# Side-chain swaps in a minibinder for a fructose phosphotransferase

The target is protein-N(pi)-phosphohistidine--D-fructose phosphotransferase from Pseudomonadota, possibly a single domain of it.

Target sequence: MAYLVAVTACVSGVAHTYMAAERLEKLCQQEKWSVSIETQGALGTENRLSDENIRRADVVLLITDIELSGAERFEHCRYVQCGIYAFLREPHRVMSAVRKVLSAPQQTHLILE

Starting binder: SRFRRLLRVIRRFLRRWRRRDRDEDEEIFDEFAEDFEEVAEEIAKELPPGDRKRFREEIKQMIKEFKEYMKEFPN

Predicted starting complex, target first:
């Protein structure tokens, strides 16, 4: 069972950060992946990922329209990055990219348009 | 954090929204808005008096944005 950690972040459109987090929880449930999701939104940072969460993660998913607080935490991780709107519009495309990075033999930083 | 109760209301609403029939949109949203405002008022009473008005205005703006985004991203 894969373990995903994620950050959702947006400064405009207060609802998008939380919509993306909820959609991701559902999709991970369908994939049978465990997930921990940090949100950086209008209500502040919630569910901040611990060092242990990040260390144990098989892959990171960054769903963001902005520069993340604490982005250096993920420098040495496998990750996929996409915008909030891209995720909400085409979530399965993003999940497919995550599956590819999980199967990659080396650290991969994949930025989706 | 202090906003955990609001996040719980948001999460409950979003799960229900995904499962609804389209003719339930207004009912589900109205129930969410009522619950969200109720929890937000409880939080406002915990804030310094000088921050309460601004906080309540931000809550109303959030509710408006949720409604607009729900129309843009139907299930």
């Amino acid at each position: 069972m894969a373990y995903l950690v994620a950050v959702t972040a947006c400064v405009s459109g207060v609802a998008h950060t939380y919509m993306a987090a909820e959609r991701l929880e559902k999709l991970c449930q369908q994939e049978k992946w465990s997930v921990s999701i940090e949100t950086q939104g209008a209500l502040g940072t919630e569910n901040r990922l611990s060092d242990e969460n990040i260390r144990r993660a098989d892959v990171v998913l960054l769903i963001t329209d902005i520069e993340l607080s604490g982005a250096e935490r993920f420098e040495h991780c496998r990750y996929v990055q996409c915008g909030i709107y891209a995720f909400l519009r085409e979530p399965h495309r993003v999940m497919s990219a995550v599956r590819k990075v999980l199967s990659a033999p080396q650290q991969t930083h994949l930025i989706l348009e | 954090s202090r906003f955990r109760r609001l996040l719980r209301v948001i999460r409950r609403f979003l799960r229900r929204w995904r499962r609804r029939d389209r003719d339930e949109d207004e009912e589900i949203f109205d129930e969410f808005a009522e619950d969200f405002e109720e929890v937000a008022e409880e939080i406002a009473k915990e804030l310094p008096p000088g921050d309460r008005k601004r906080f309540r205005e931000e809550i109303k703006q959030m509710i408006k944005e949720f409604k607009e985004y729900m129309k843009e991203f139907p299930n």

All structures and binding effects described here come from computation, not measurement.

## Helix 1, helix 3 and the terminal loops

Predicted affinity for the S1F+M62F+E72A mutant goes down against the template, meaning the best design so far, here the starting binder. Binder M62, in helix 3, packs against target V14 and L43, while S1 only grazes target E46 and E72 grazes target Y85 and R89. The mutant has no reliable pose, so its contacts are unknown. A rigid ring may fit poorly where flexible methionine sits, but the swaps cannot be judged separately.

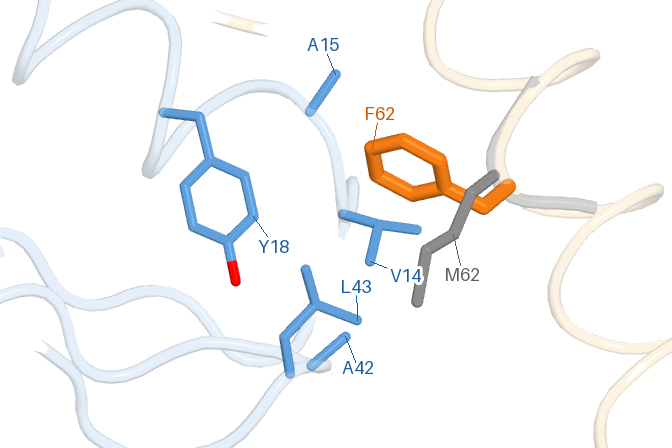
M62F laid onto the template's pose near target V14, Y18 and L43, with the old side chain gray, the new one orange and target residues blue. Here and below, any dashes link polar atoms that lie close in one sampled model; some don't hold up in repeat predictions, and the text doesn't count them.

The complex with the S1R+I10Q+M70Q mutant is likely looser than with the template. Of these binder residues, only I10 in helix 1 makes a firm contact, against target Y18. Again the mutant cannot be placed with confidence. A polar amide beside that aromatic ring is a plausible cost, though the other swaps may contribute.

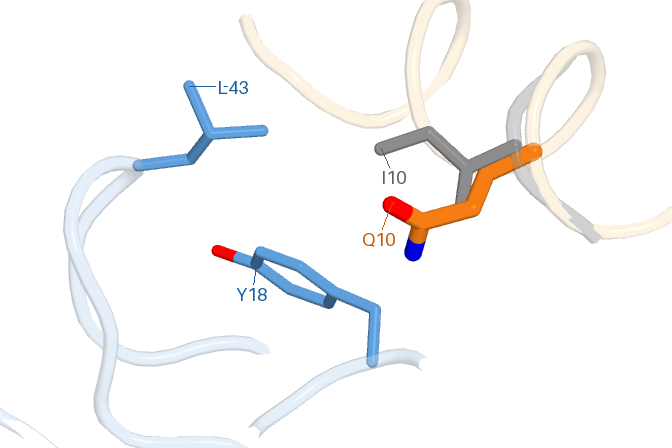
I10Q laid onto the template's pose, with target Y18 and L43.

The model suggests that R15K+Y69H+F73L leaves affinity far lower than before. Binder Y69, in helix 3, covers target A15, H16 and M19, and F73, in the following loop, lies against target Y85, L88 and R89. Binder R15 only brushes target E22 and E25. No dependable pose emerges, but shrinking both aromatic side chains may remove much of the packing at this end.

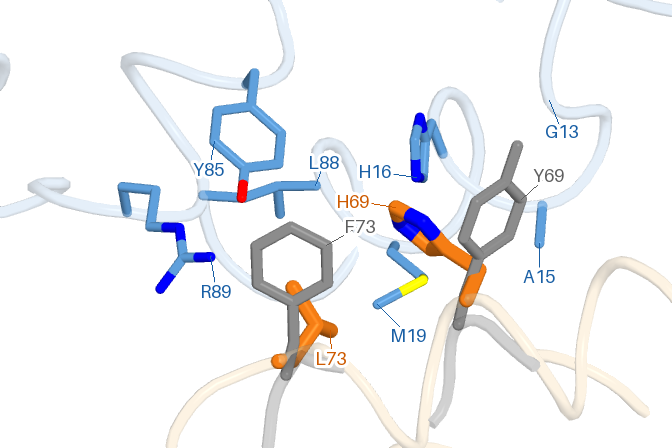
Y69H and F73L laid onto the template's pose, with target residues including H16, M19, Y85 and L88.

For this binder, Y69N+E72I+F73I is predicted to hinder binding severely. The same aromatic pair is replaced, now along with the acid near target R89, and the pose is again uncertain. Together with the previous mutant, this suggests that Y69, F73 or both matter, without separating them.

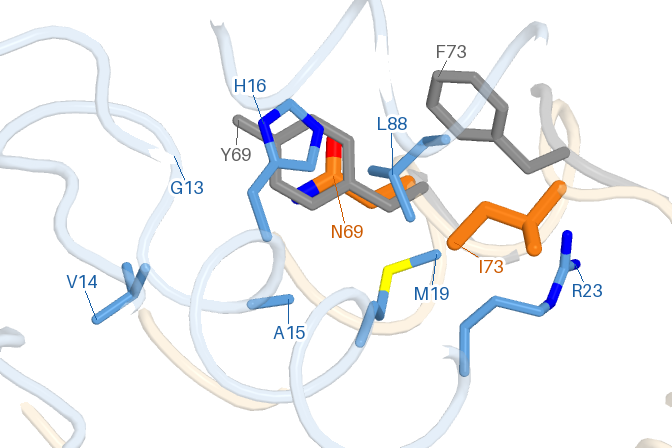
Y69N and F73I laid onto the template's pose, with target residues including A15, H16, M19 and L88.

## Helix 3 beside target V14

For E58L, the predicted outcome is a gain of affinity. Binder E58 has no lasting contact with the target, whereas leucine packs against target V14 and A42. One helical turn away, binder M62 also gains contact with target Y18. The likely explanation is that leucine extends the nonpolar face of helix 3 over a surface that a charged side chain cannot use. E58L is carried forward, and this mutant becomes the template.

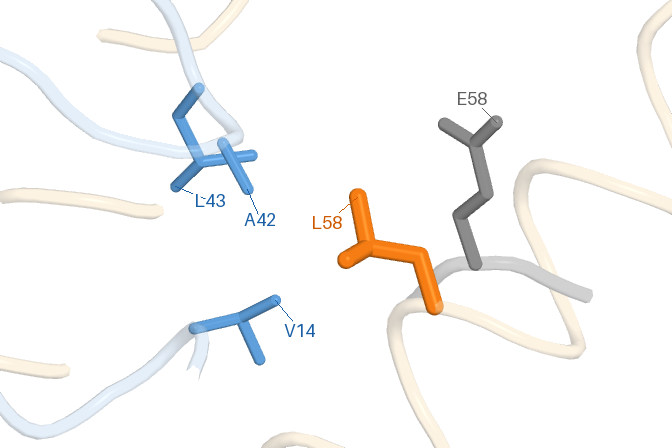
E58L with target V14, A42 and L43.

Relative to the new template, M62V seems to disfavor complex formation. Binder M62 spans target V14, Y18 and L43, but valine reaches only V14. The position appears to need a long side chain to fill the space among these residues. The template keeps M62.

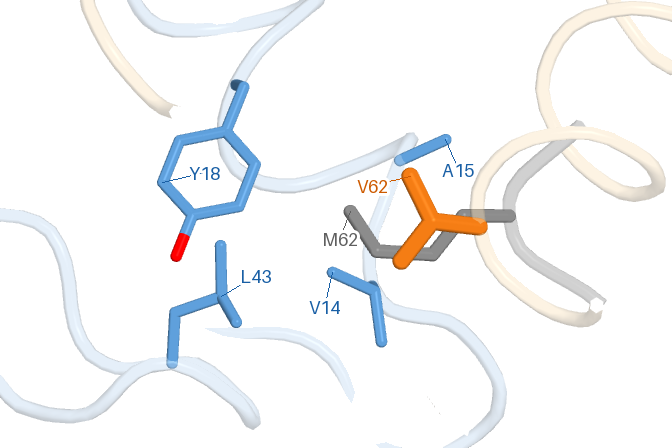
M62V with target V14, A15, Y18 and L43.

## The edges at target L43 and R89

Predicted affinity for the F3Y mutant stays about the same. Either ring packs against target L43 from the start of helix 1, so the added hydroxyl seems to be tolerated. At the far end, binder E72 and F73 lose their contacts with target R89, with no clear net effect. The template keeps F3.

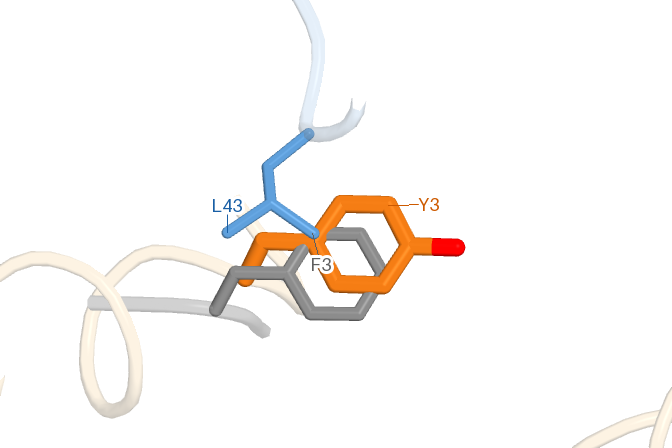
F3Y with target L43.

The complex bearing E72S is likely looser than the template's. In the current template, binder E72 in helix 3 hydrogen-bonds to target Y85 and forms a salt bridge with target R89. Short, uncharged serine holds neither, and binder L14 also loses target Y18. A long acid seems to suit this edge, although F3Y loses the same salt bridge without evident cost, so the bridge alone may not explain the drop.

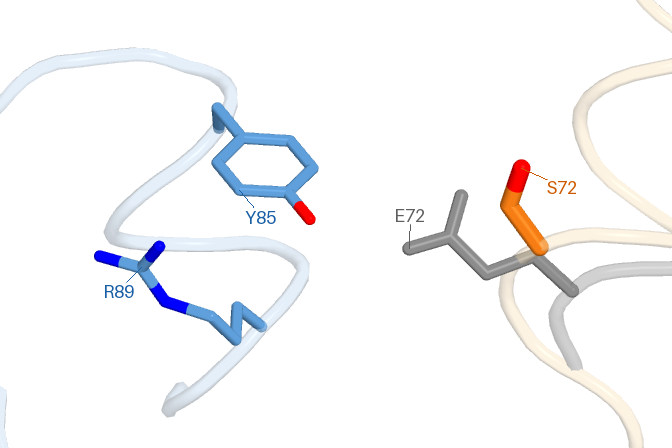
E72S with target Y85 and R89.

The model suggests that L6H leaves affinity lower than before. Binder L6, in helix 1, packs against target L43, which histidine only skims. A flat, polar ring is probably a poorer partner than leucine for this aliphatic side chain.

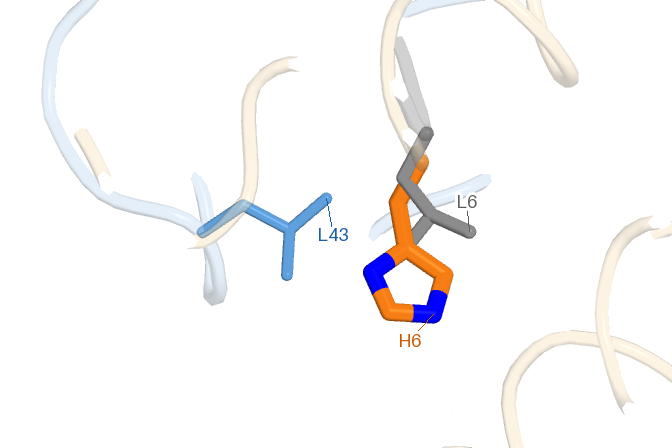
L6H with target L43.

## Around target A15, Y18 and M19

For this binder, F66M is expected to hinder binding. Binder F66, in helix 3, rests on target A15 and M19, and methionine touches the same residues. The contacts therefore do not explain the loss. A broad, rigid ring may simply cover this patch better than a flexible chain.

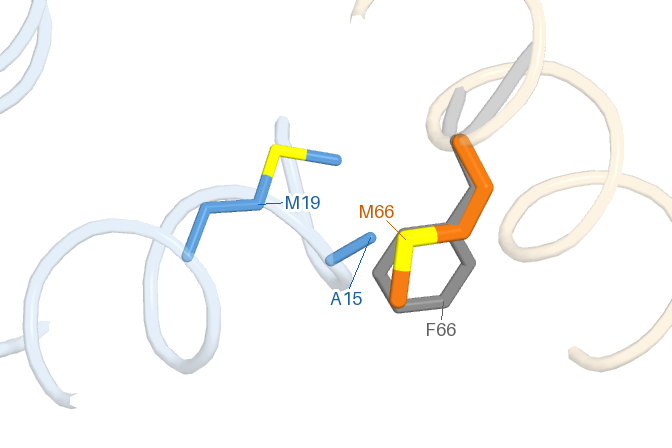
F66M with target A15 and M19.

With I10A, the predicted outcome is a loss of affinity. Alanine gives up the contact that binder I10 makes with target Y18. Its neighbors on helix 1 are affected too, with L6 losing target L43 and L14 losing target Y18. A new salt bridge from binder R11 to target E22 appears not to compensate. I10 may help seat this whole stretch of helix.

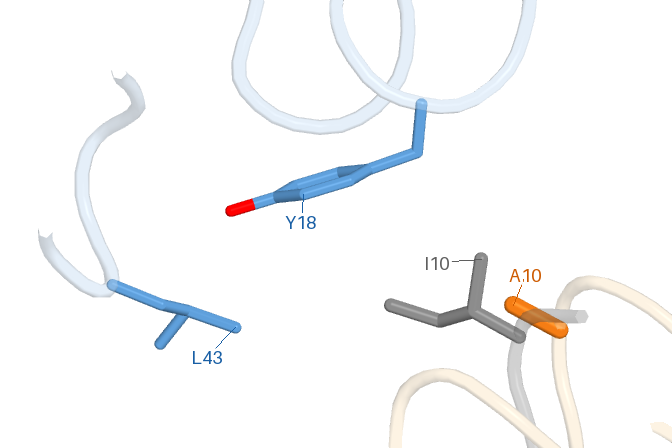
I10A with target Y18 and L43.

Relative to the template, I10V seems to disfavor complex formation. Valine keeps the branching and nonpolar character of isoleucine but is one carbon shorter. It hardly reaches target Y18, and binder L6 again loses target L43. Both smaller side chains point to a need for reach as well as hydrophobicity, and I10 stays.

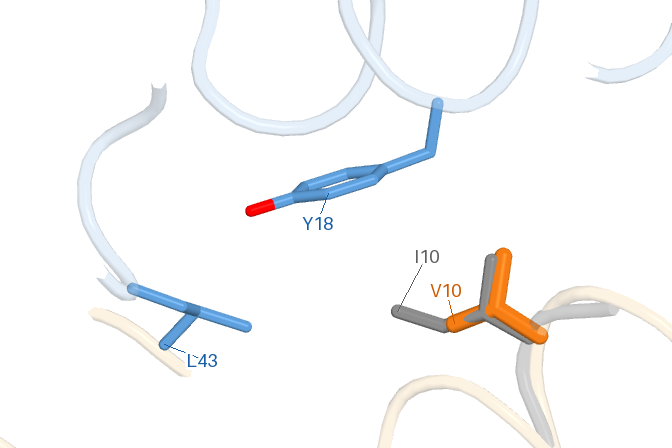
I10V with target Y18 and L43.

Predicted affinity for the E65I mutant goes down. Binder E65, in helix 3, lies against target G13, V14 and A15 and hydrogen-bonds to the backbone of V14 and A15. Here a target loop runs into a helix, where exposed backbone NH groups typically welcome a carboxylate. Isoleucine still packs on V14 and A15 but cannot make those bonds, which probably accounts for the loss. Binder Y69 gains contact with target H16, but binder L58 loses target V14 and binder R15 loses its salt bridges to target E22 and E25.

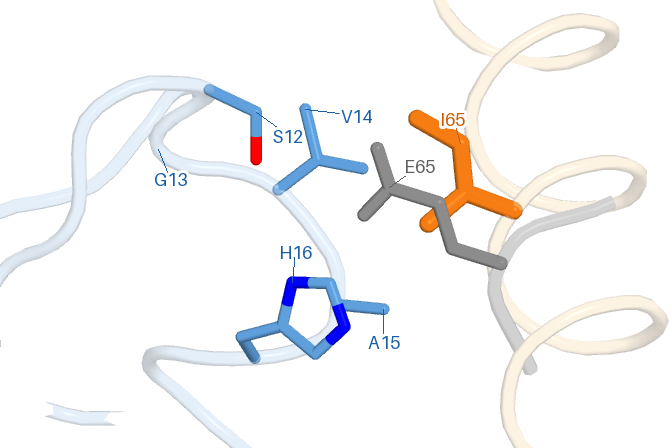
E65I with target S12, G13, V14, A15 and H16.

The complex bearing F66Y is likely much looser than the template's. Tyrosine still packs on target A15 and M19, and the contact lost is elsewhere, between binder L14 and target Y18. That hardly explains so large an effect. The hydroxyl may be crowded, or buried without a partner, in a nonpolar site. The same addition is tolerated at binder position 3, which shows how much a swap depends on its surroundings.

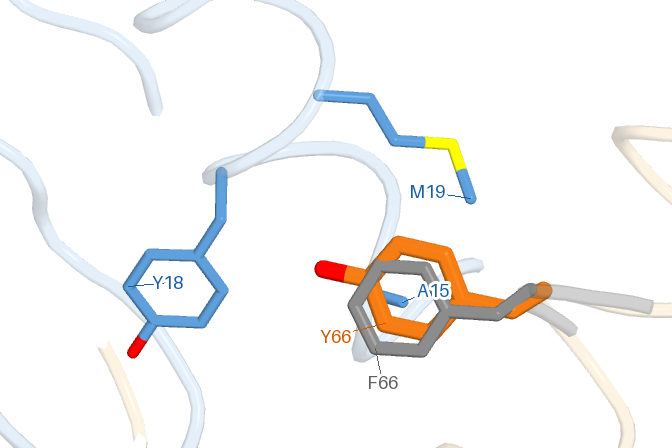
F66Y with target A15, Y18 and M19.

## Target L43, A15 and the charged rim

The model suggests that L7I+R18S+F66Y leaves affinity lower than before. In helix 1, binder I7 retains the contacts of L7 with target Y18, L43 and E46. Binder S18 gives up the arginine's salt bridge to target E22, but replaces its like-charge approach to target K26 with hydrogen bonds. Binder Y66 stays on target A15 and M19, while binder L6 loses target L43. The drop is milder than with F66Y alone, so L7I, R18S or both may offset part of its cost.

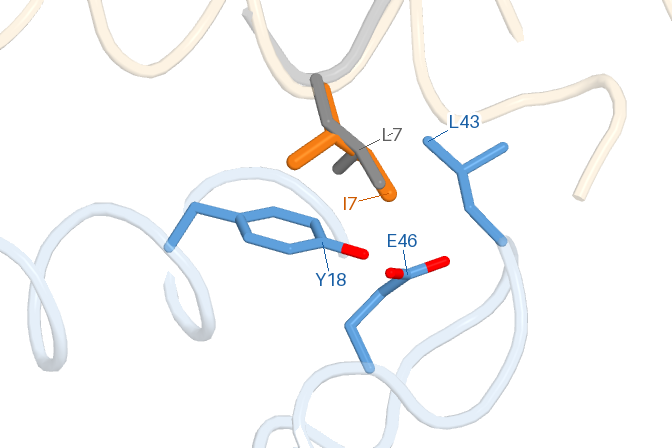
L7I with target Y18, L43 and E46.

For this binder, F3W is predicted to hinder binding. Tryptophan still packs on target L43, but binder M62 loses that residue and binder R11 loses a salt bridge to target E25. Binder F73 gains contact with target Y85. Since tyrosine is tolerated here, the larger double ring may be shifting the helices that share target L43.

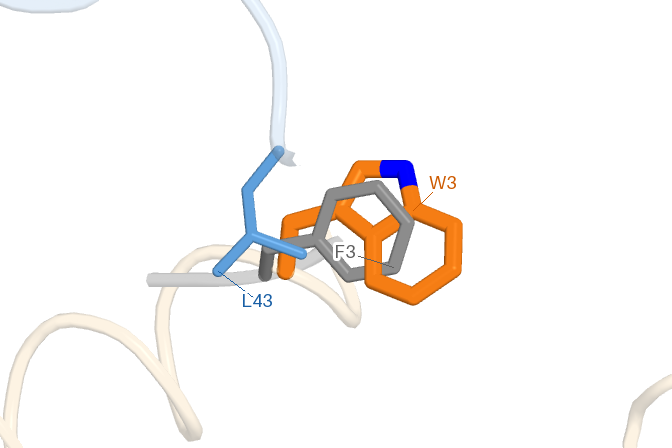
F3W with target L43.

For F3Y+D25A+F66V, the predicted outcome is a loss of affinity. Binder Y3 keeps target L43, and binder position 25, in helix 2, has no steady contact before or after. V66 only brushes target A15 and M19. Binder M62 picks up target A15, but binder L14 loses target Y18 and binder R15 loses its bridges to target E22 and E25. With F3Y neutral alone, the undersized valine is the likeliest cause, though it is not isolated from D25A.

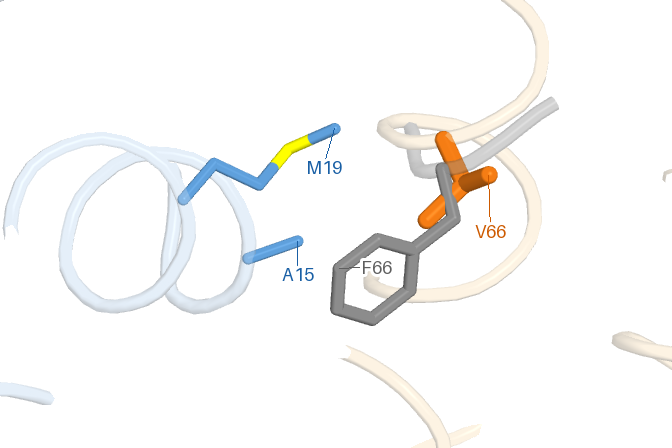
F66V with target A15 and M19.

Relative to the template, F66N seems to disfavor complex formation strongly. A small polar amide replaces the ring that covers target A15 and M19, and the mutant has no trustworthy pose. Both polar replacements, when made alone, fare worse than methionine, consistent with a site that prefers a bulky and wholly nonpolar side chain.

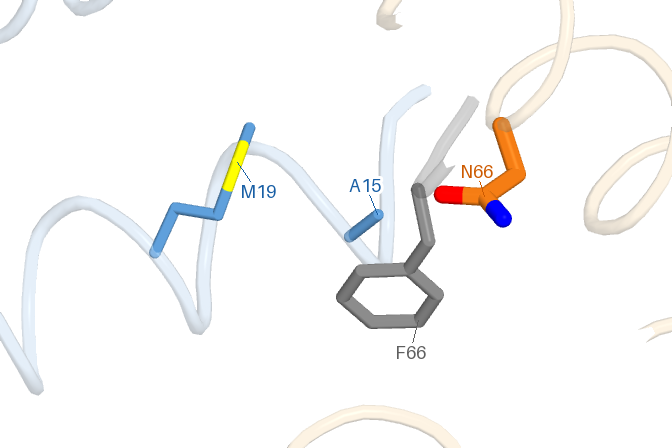
F66N with target A15 and M19.

Predicted affinity for the F3Y+L7I+R20S mutant goes up sharply. Binder Y3 stays on target L43, and I7 keeps target L43 and E46 while releasing target Y18. Binder position 20, in a loop, has no steady target contact as either arginine or serine. Elsewhere, binder M62 gains target A15, and the backbone of binder P74 hydrogen-bonds to target R23. Binder R18 no longer sits close to the like charge of target K26, and binder L14 loses target M19.

These changes suggest a slight reseating of the binder, but they do not clearly explain the size of the gain. F3Y is neutral alone, and neither L7I nor R20S is tested singly, so the credit belongs to the combination. All three swaps are carried forward.

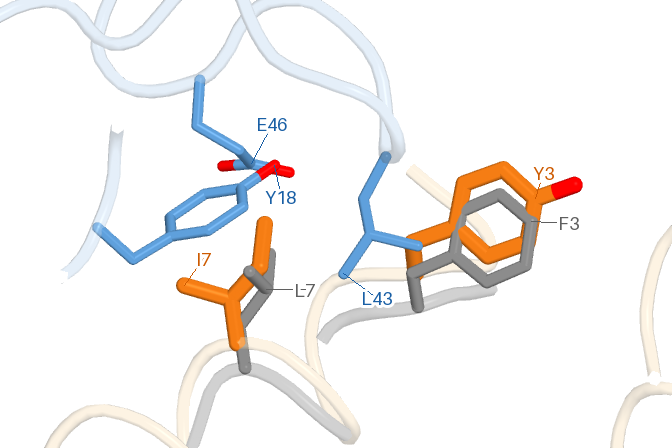
L7I and F3Y with target Y18, L43 and E46.

## The interface as a whole

The best design overall is F3Y+L7I+R20S+E58L. It is predicted to bind far better than the starting binder, and its interface is modelled with confidence.

Final binder: SRYRRLIRVIRRFLRRWRRSDRDEDEEIFDEFAEDFEEVAEEIAKELPPGDRKRFRELIKQMIKEFKEYMKEFPN

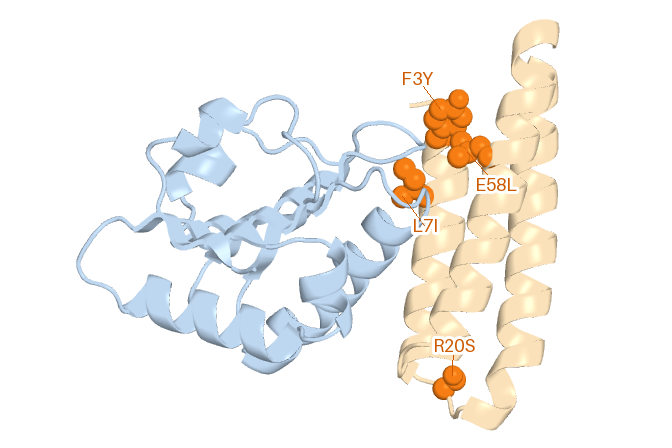
The whole final complex, with the target pale blue, the binder pale orange and side chains that differ from the start shown as orange spheres.

The predictions favor a continuous nonpolar face from binder helices 1 and 3 over target V14, A15, Y18, M19, A42 and L43. On helix 3, that means leucine at 58 for target V14 and A42, a long methionine at 62, and phenylalanine at 66 over target A15 and M19. On helix 1, it means phenylalanine or tyrosine at 3 and leucine at 6 against target L43, with isoleucine at 10 reaching target Y18. Isoleucine at 7 and serine at 20 are supported only as part of the combination with Y3.

Around that face, the predictions favor glutamate at binder position 65, where it bonds to the backbone of target V14 and A15, and at 72, opposite target R89. Binder Y69 and F73, which pack around target M19, L88 and R89, are worth keeping, although they are changed only in groups. Binder R11, R15 and R18 pair with the acidic rim of target E22 and E25, but their individual value is untested.

The swaps the predictions disfavor are those that shorten binder positions 10, 62 or 66, add polarity at 6 or 66, enlarge position 3 to tryptophan, or remove the acid at 65 or 72. Position 66 appears especially exacting, since even one added hydroxyl brings a large predicted loss.